# Designing an antibody Fv against GABARAP

The target is gamma-aminobutyric acid receptor-associated protein (GABARAP).

Target sequence: MKFVYKEEHPFEKRRSEGEKIRKKYPDRVPVIVEKAPKARIGDLDKKKYLVPSDLTVGQFYFLIRKRIHLRAEDALFFFVNNVIPPTSATMGQLYQEHHEEDFFLYIAYSDESVYGL

Starting Fv, numbered sequentially along each chain: VH: QVQLVQSGAEVKKPGSSVKVSCKASGGDFGYSRIGWVRQAPGQGLEWVGSVNRVSASANYARKFQGRVTITADKSSNIAYMELTSLRFEDTAVYYCARVHGGIYDIDDSSPDYELKVWGQGTTVTVSS VL: QSALTQPPSASGSPGQSVTISCTGTYNDDSNYDLASWYQQHAGKVPKLMIFEENKRRSGVPDRFSGSKSGNTASLTVSGLQAEDEADYYCSSYDSIRRTFVFGGGTKLTVL

Computed backbone of the complex, before any changes:
């Protein structure tokens, strides 16, 4: 998946920052959240979040819906490594399985159930 | 709106146990951790511990480690705090509170947890 | 150990400003940098006033403000009114121990 954050920030700076954050806040996980390409959905004003590790993916989904002001009928899908994560997983479990070498977890969101469409 | 309703007052003997309930109603799918704070007569607020209602993950303040068990029943939306080997010094009002902690913009703020919604309190009296 | 130290009392006359300090050991970098402030009138449930260091909860008057300098958070009550007489607690989350820490409380007296 393609993230603007990676294009704008050199790997060594991202890795240094991610490592420092994990040390300082061991009960939270650093997450980059970006809109998927071609998605017809509201923007987030910020990309880089610190999220409680015991927050479920379903709870995070709800919080993101509120931040982009989605109505109850509006569709929202998350993608991690091109796969929709299970809502029952915790953000800590998702981070442990899918964080990148820079110590960030990367999540794309879309109104479509297929990434990039 | 989230509301927290606690079980009624308890009078217990030293060496016994007490189990206080906290039922959550209303609210959203936000962060679902329920925390417990106690206050002895004329004293300050003291953190006891918390539980995530969804994952059942619990954390306890060091002072209570080994004597407290905090649990949650996801289906009934009730959290419980059980304190064992009661002493006279455990006489207090025990509050449950919803632990609010959101997602934080790393660049703009440091993370915080807050106790926005409180139960009415449960008085536990330990006497002979 | 992480601890939050507050003065046991503070006082001021109506219309004055009073600042309550909360000094913590955020010595390990995994502790919170931010504090929350709770007000408790006698016999009542604590009420969240300030969160994320300096944000007021909805319905809290503008005369309550929070700030931080180094390891010290401060609650300032300006334009002091009789109804502000209460106990005030700071709190912070200890990321290492995964637990809340409360200050000992400050009894604010309006003279």
């Amino acid at each position: 998946m393609k993230f603007v954050y990676k294009e704008e920030h050199p790997f060594e700076k991202r890795r240094s920052e991610g490592e420092k954050i994990r040390k300082k806040y061991p009960d939270r996980v650093p997450v980059i959240v970006e809109k998927a390409p071609k998605a017809r959905i509201g923007d987030l004003d910020k990309k880089k979040y610190l999220v409680p590790s015991d927050l479920t993916v379903g709870q995070f989904y709800f919080l993101i819906r509120k931040r982009i002001h989605l109505r109850a009928e509006d569709a929202l899908f998350f993608f991690v490594n091109n796969v929709i994560p299970p809502t029952s997983a915790t953000m800590g479990q998702l981070y442990q399985e899918h964080h990148e070498e820079d110590f960030f977890l990367y999540i794309a969101y879309s109104d479509e159930s297929v990434y990039g469409l | 709106q989230v509301q927290l309703v606690q079980s009624g007052a308890e009078v217990k003997k030293p060496g016994s146990s007490v189990k206080v309930s906290c039922k959550a109603s209303g609210g959203d799918f936000g962060y679902s951790r329920i925390g417990w704070v106690r206050q002895a007569p004329g004293q300050g607020l003291e953190w006891v511990g918390s539980v995530n209602r969804v994952s059942a993950s619990a954390n306890y303040a060091r002072k209570f480690q080994g004597r407290v068990t905090i649990t949650a029943d996801k289906s009934s939306n009730i959290a419980y705090m059980e304190l064992t080997s009661l002493r006279f010094e455990d006489t207090a009002v025990y509050y449950c509170a919803r632990v609010h902690g959101g997602i934080y913009d790393i660049d703009d703020s440091s993370p915080d947890y807050e106790l926005k919604v409180w139960g009415q309190g449960t008085t536990v009296t330990v006497s002979s | 150990q992480s601890a939050l130290t507050q003065p046991p009392s503070a006082s001021g006359s109506p219309g004055q400003s009073v600042t309550i300090s909360c000094t913590g050991t955020y010595n390990d970098d995994s502790n919170y940098d931010l504090a929350s402030w709770y007000q408790q009138h006698a016999g009542k449930v604590p009420k969240l006033m300030i969160f994320e260091e300096n944000k007021r909860r909805s319905g809290v008057p503008d005369r309550f403000s929070g700030s931080k300098s180094g390891n010290t958070a401060s609650l300032t009550v300006s334009g002091l009114q009789a109804e502000d007489e209460a106990d005030y607690y700071c709190s912070s989350y200890d990321s290492i121990r995964r637990t809340f820490v409360f200050g000992g409380g400050t009894k604010l007296t309006v003279l």

All interfaces here are computer models, and the effects on binding are predicted from them, not measured.

## The heavy-chain loops and their light-chain neighbors

Step 1 swaps heavy Tyr113→Lys in CDR-H3, where the tyrosine rests against target Arg28. Predicted affinity falls, and the starting design remains the current lead. The variant cannot be placed reliably on the target. Plausibly, an aromatic ring suits the flat, positive end of an arginine better than another positive charge does.

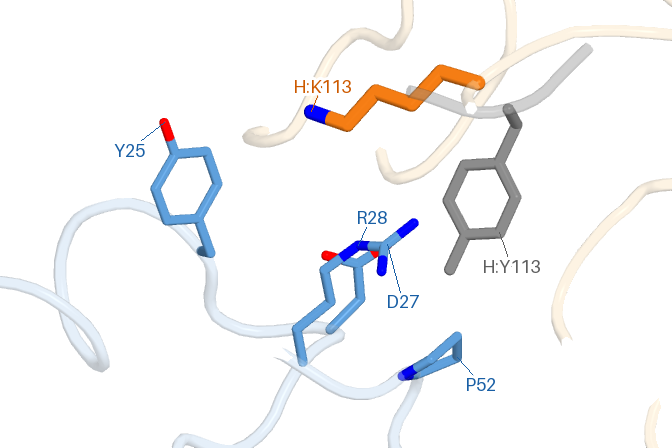
Heavy Tyr113→Lys is overlaid on the earlier pose near target Tyr25, Asp27 and Arg28, with the old side chain gray, the new one orange and target residues blue. Here and below, any dashes link polar atoms that lie close in one sampled model; a bond that most other predictions lack is treated as absent in the text.

Step 2 combines heavy Asn52→Leu, heavy Gly102→Asp and light Tyr93→Ser. Heavy Asn52 hydrogen-bonds to the backbone of target Asp54, heavy Gly102 grazes target Leu50 and Pro52, and light Tyr93 hydrogen-bonds to target Asp27. Together the swaps are predicted to weaken binding greatly and are dropped. No dependable pose emerges. Leucine cannot make the asparagine's hydrogen bond, serine is probably too short to make the tyrosine's, and aspartate may crowd a nonpolar patch, but these effects cannot be separated.

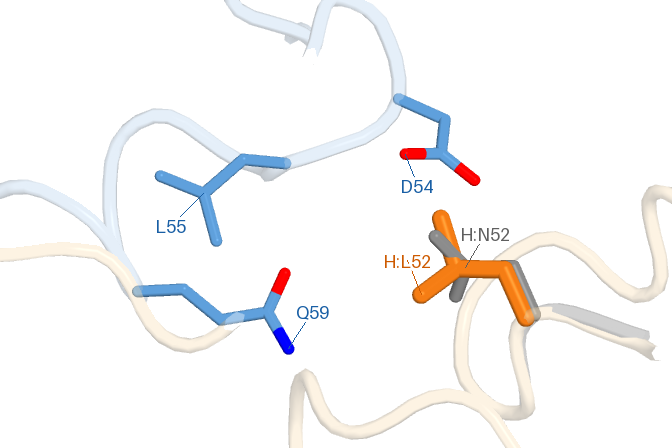
Heavy Asn52→Leu is overlaid on the earlier pose beside target Asp54, Leu55 and Gln59.

Step 3 makes heavy Asn52→Tyr, heavy Ile106→Leu and light Ser30→Gly. The asparagine bonds to the target backbone as before, and the serine just reaches target Lys24. The isoleucine nestles among target Ile21, Pro30, Lys48, Tyr49 and Leu50, pairing its backbone with that of Lys48. Predicted affinity falls, so the current lead stands. With the variant's placement uncertain, a bulky ring at heavy 52 and altered branching at heavy 106 are both only suspects.

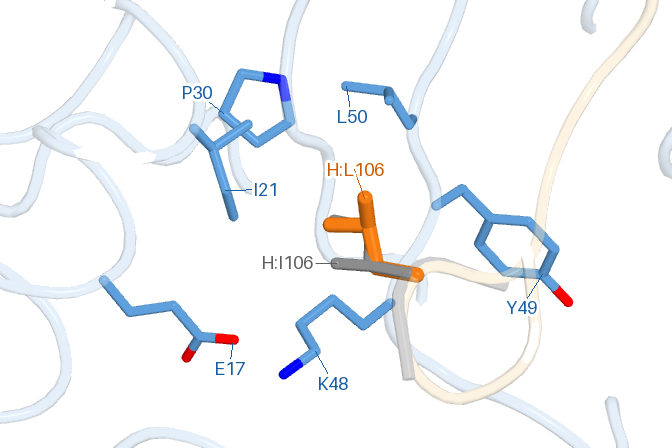
Heavy Ile106→Leu is shown among target Ile21, Pro30, Lys48, Tyr49 and Leu50.

Step 4 pairs heavy Phe29→Leu with heavy Asp107→Phe. The original phenylalanine only brushes target Gln59, while the aspartate forms a salt bridge with target Lys48 and lies near the like charge of target Glu17. The result is a steep fall in predicted affinity, and neither swap is kept. Modelling yields no trustworthy pose. Losing the salt bridge may cost more than easing the repulsion saves, though the swap at heavy 29 could also contribute.

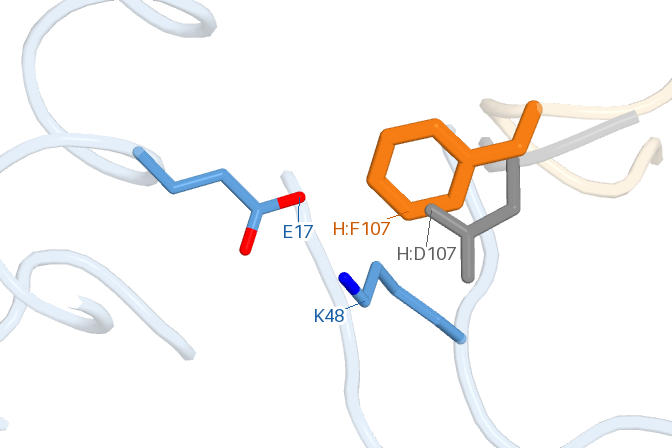
Heavy Asp107→Phe is shown with target Glu17 and Lys48.

Step 5 changes CDR-H3 with heavy Gly101→Glu, Ile106→Met and Ser109→Pro. The glycine skims target Pro52, the isoleucine occupies the pocket around target Ile21 and Leu50, and the serine has no lasting contact. This set is predicted to strengthen binding and becomes the current lead.

Heavy Met106 keeps the pocket contacts and backbone bond and also reaches target Phe104. Heavy Glu101 lies against target Pro52, despite the nearby negative charge of target Asp54, and heavy Pro109 makes no persistent contact. Elsewhere, light Ile96 meets target Tyr25 and light Arg98 forms a salt bridge with target Asp54, while heavy Asp108 loses its bridge to target Lys46. The long, flexible methionine may fill the pocket better, but credit belongs to the whole set.

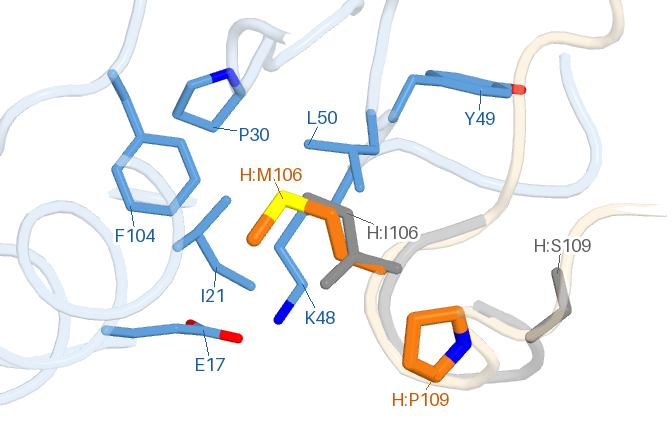
Heavy Ile106→Met and Ser109→Pro are shown with target Ile21, Pro30, Lys48, Leu50 and Phe104.

## The light-chain flank

Step 6 tries light Ile96→Phe in CDR-L3, where the isoleucine leans on target Lys24 and Tyr25. Predicted affinity is essentially unchanged, and the current lead keeps isoleucine. The phenylalanine finds no stable partner and light Arg98 loses its salt bridge, but heavy Pro109 and Pro111 settle against target Tyr25. The gains and losses may roughly cancel.

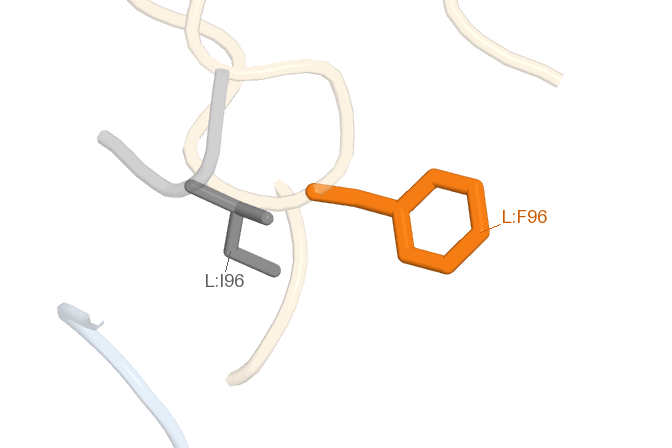
Light Ile96→Phe is shown with the old binder overlaid on the new pose and no target residue close enough to draw.

Step 7 swaps light Glu53→Val, at a CDR-L2 position with no consistent target contact. Predicted affinity rises, and the valine joins the current lead. It makes no regular contact either. Meanwhile, heavy Ile103 loses touch with target Leu63, and heavy Asp105 loses its salt bridge to target Lys46. The contacts do not explain this gain.

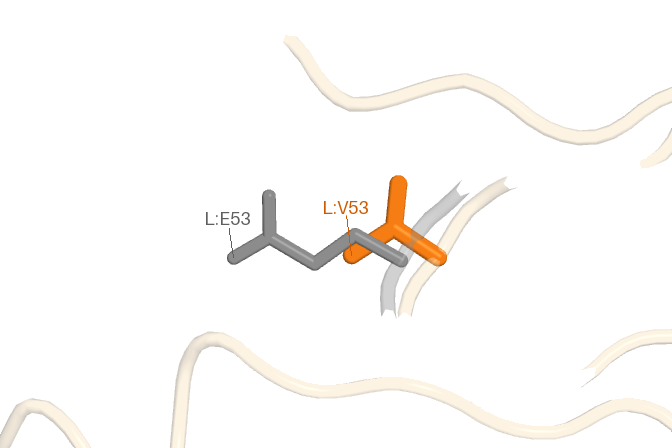
Light Glu53→Val is shown with no target residue within drawing distance.

## CDR-H1 and the middle of CDR-H3

Step 8 introduces heavy Asp28→Phe, heavy Asp105→Trp and light Asn31→Trp. The aspartates lie against target Phe62 and Lys46, respectively, and the asparagine grazes target Tyr25. The combination is predicted to weaken binding sharply and is set aside.

The pose shifts. Heavy Trp105 enters the pocket and takes over the backbone bond to target Lys48 from heavy Met106, while heavy Ile103 replaces heavy Tyr104 as the backbone partner of target Leu50. Heavy Phe28 still meets target Phe62, and light Trp31 merely skims target Lys24. CDR-H3 has thus slipped by one residue, perhaps because the pocket attracts the large indole ring. That slip is a plausible cost, although the other swaps may share the blame.

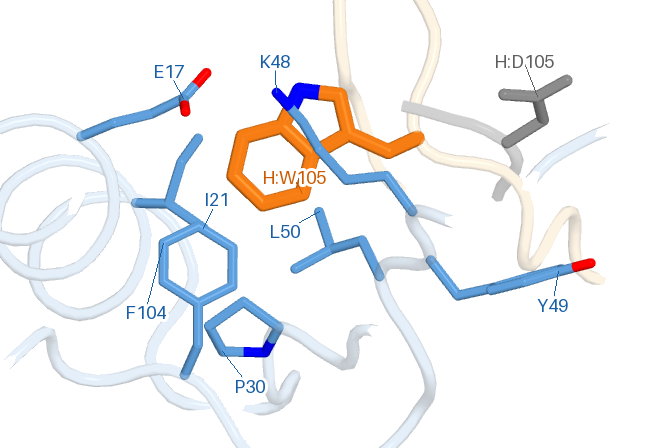
Heavy Asp105→Trp is shown with target Ile21, Pro30, Lys48, Leu50 and Phe104.

Step 9 makes only heavy Asp28→Tyr, at the contact with target Phe62. Predicted affinity falls a long way, so the aspartate stays. Tyrosine still touches Phe62, but heavy Val54 parts from target Thr56, heavy Tyr104 stops packing against target Leu50, and light Ser95 loses a hydrogen bond to target Arg28. Some contacts are gained, including the salt bridge from heavy Asp105 to target Lys46. The position may prefer a small or negative side chain, even with an aromatic neighbor.

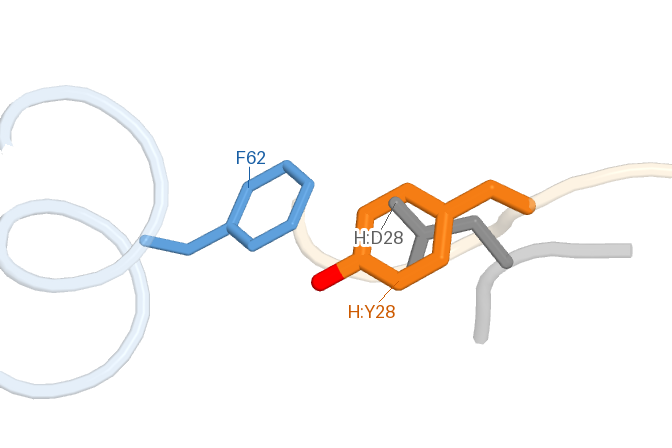
Heavy Asp28→Tyr is shown beside target Phe62.

Step 10 brings heavy Tyr104→Arg, Asp107→Tyr and Asp108→Asn. Heavy Tyr104 lies against target Arg28 and Leu50 and pairs with the Leu50 backbone. Heavy Asp107 bridges to target Lys48, and heavy Asp108 lightly touches target Lys46. These swaps are predicted to weaken binding, leaving the current lead in place.

The new arginine retains only the backbone bond, the new tyrosine rests on target Lys46 without a salt bridge, and the asparagine has no lasting contact. Each swap shifts the loop toward positive charge, which probably suits this lysine- and arginine-rich surface poorly.

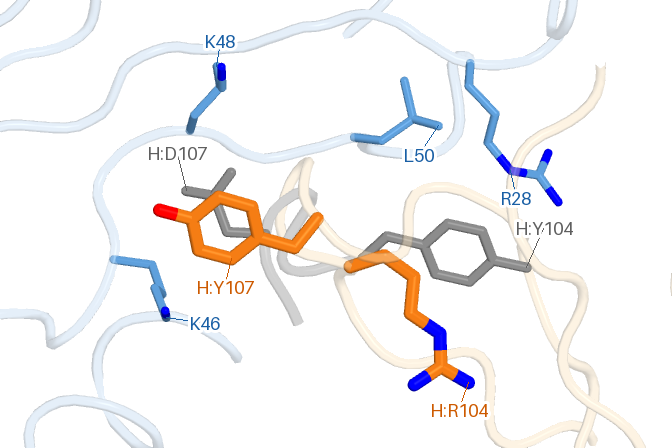
Heavy Tyr104→Arg and Asp107→Tyr are shown with target Arg28, Lys46, Lys48 and Leu50.

## Around target Arg28 and the adjoining pocket

Step 11 swaps light Ser95→Gly, at a residue that makes a backbone hydrogen bond to target Arg28. Predicted affinity falls, and serine is retained. Glycine lacks that bond and only brushes target Lys24. Heavy Tyr113 also loses a hydrogen bond to Arg28, although other CDR-H3 contacts appear. Glycine's flexibility may loosen CDR-L3, which would explain how removing a side chain undoes a backbone contact.

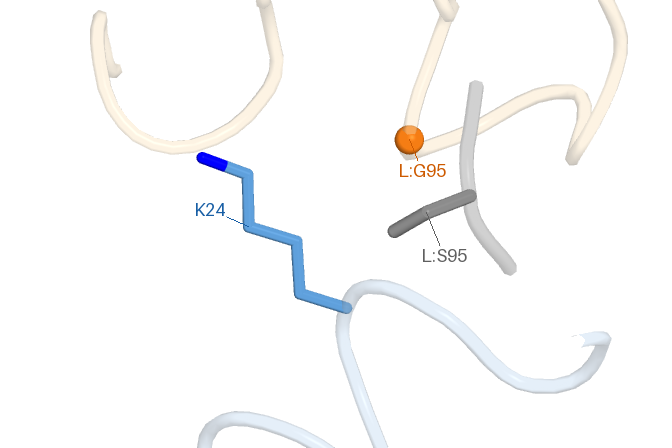
Light Ser95→Gly is shown near target Lys24, with the old binder overlaid on the new pose.

Step 12 couples heavy Glu101→Arg with heavy Met106→Leu. In the current lead, the glutamate forms a salt bridge with target Arg28, touches target Pro52 and sits near target Asp54, while the methionine fills the pocket. A large fall in predicted affinity follows, and both swaps are discarded. The variant has no reliable modelled position. Arginine at heavy 101 may repel target Arg28, and leucine may fit the pocket less well. Leucine also accompanies the fall in step 3, but is never tested alone.

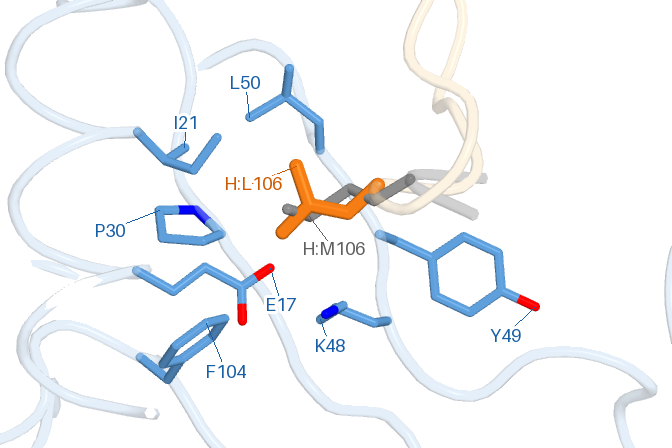
Heavy Met106→Leu is shown among target Ile21, Pro30, Tyr49, Leu50 and Phe104.

## CDR-H2 beside target Gln59

Step 13 makes heavy Val54→Pro and heavy Lys116→Asp. The valine sits against target Thr56 and Gln59, and the lysine has no sustained target contact. The pair is predicted to strengthen binding and enters the current lead.

Proline keeps only the Gln59 contact, and heavy Asp116 finds no regular partner. Heavy Phe29 replaces heavy Tyr31 against target Phe62, heavy Asp105 regains its bridge to target Lys46, and heavy Met106 trades target Leu50 for Glu17. Proline may hold CDR-H2 in a favorable shape, but this step cannot separate the swaps.

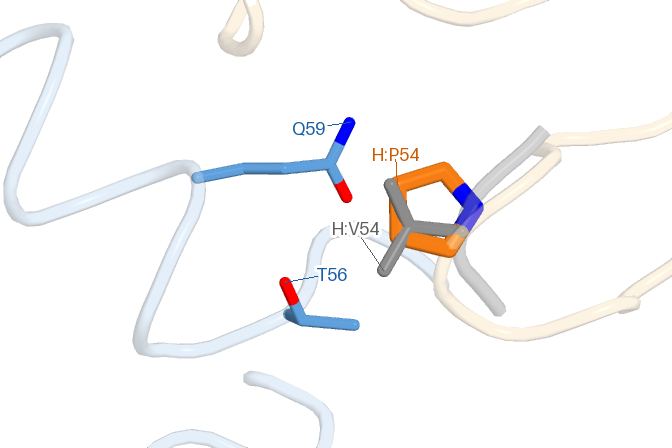
Heavy Val54→Pro is shown with target Thr56 and Gln59.

Step 14 applies heavy Pro54→Val, replacing the proline against target Gln59 while keeping heavy Asp116. Predicted affinity falls steeply, and the current lead keeps proline. Valine recovers target Thr56, and some other earlier contacts return. However, heavy Asp28 loses a salt bridge with target Lys66, and heavy Phe29 leaves target Gly58 and Gln59. This single swap shows that proline matters to the prediction in this background, possibly by helping to seat the neighboring CDR-H1.

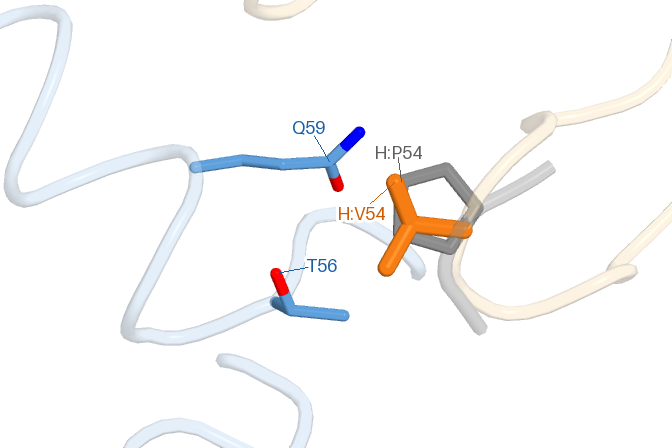
Heavy Pro54→Val is shown beside target Thr56 and Gln59.

## The whole interface

The best design is that of step 13, with predicted affinity far above the start and a confidently modelled interface. It carries heavy Val54→Pro, Gly101→Glu, Ile106→Met, Ser109→Pro and Lys116→Asp, plus light Glu53→Val.

Final Fv: VH: QVQLVQSGAEVKKPGSSVKVSCKASGGDFGYSRIGWVRQAPGQGLEWVGSVNRPSASANYARKFQGRVTITADKSSNIAYMELTSLRFEDTAVYYCARVHEGIYDMDDPSPDYELDVWGQGTTVTVSS VL: QSALTQPPSASGSPGQSVTISCTGTYNDDSNYDLASWYQQHAGKVPKLMIFEVNKRRSGVPDRFSGSKSGNTASLTVSGLQAEDEADYYCSSYDSIRRTFVFGGGTKLTVL

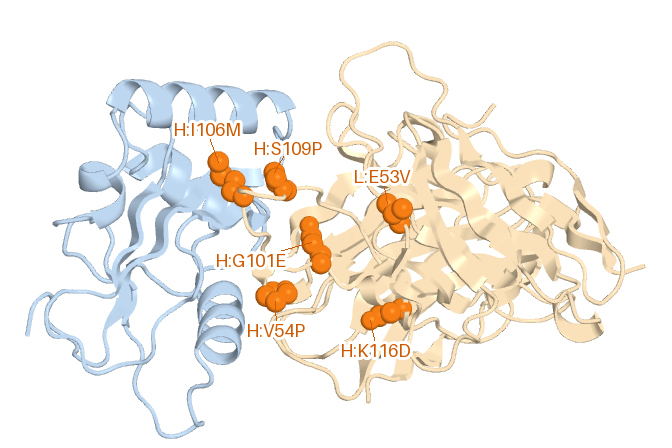
The final complex is shown with the target pale blue, the binder pale orange and side chains that differ from the start as orange spheres.

The predictions favor a CDR-H3 whose backbone pairs with target Leu50 and Lys48 through heavy 104 and 106. Hydrophobic side chains anchor it: heavy Ile103 against target Tyr49, Val51 and Phe60, and heavy Met106 in the pocket lined by target Ile21, Pro30 and Phe104. Acidic residues match the surrounding positive charges, with heavy Glu101, Asp105 and Asp107 meeting target Arg28, Lys46 and Lys48, respectively.

Around this core, the models favor proline at heavy 54, aspartate at heavy 28 near target Lys66, tyrosine over lysine at heavy 113, serine over glycine at light 95 and, for unclear reasons, valine at light 53. The best design also retains polar contacts from heavy Arg33 and Asn52 to target Asp54, and from light Tyr93 to target Asp27.

The predictions argue against making CDR-H3 more positive or placing an aromatic ring at heavy 28. With less certainty, because these swaps come in groups, they also disfavor tryptophan at heavy 105, leucine at heavy 106 and replacing the hydrogen-bonding side chains at heavy 52 and light 93.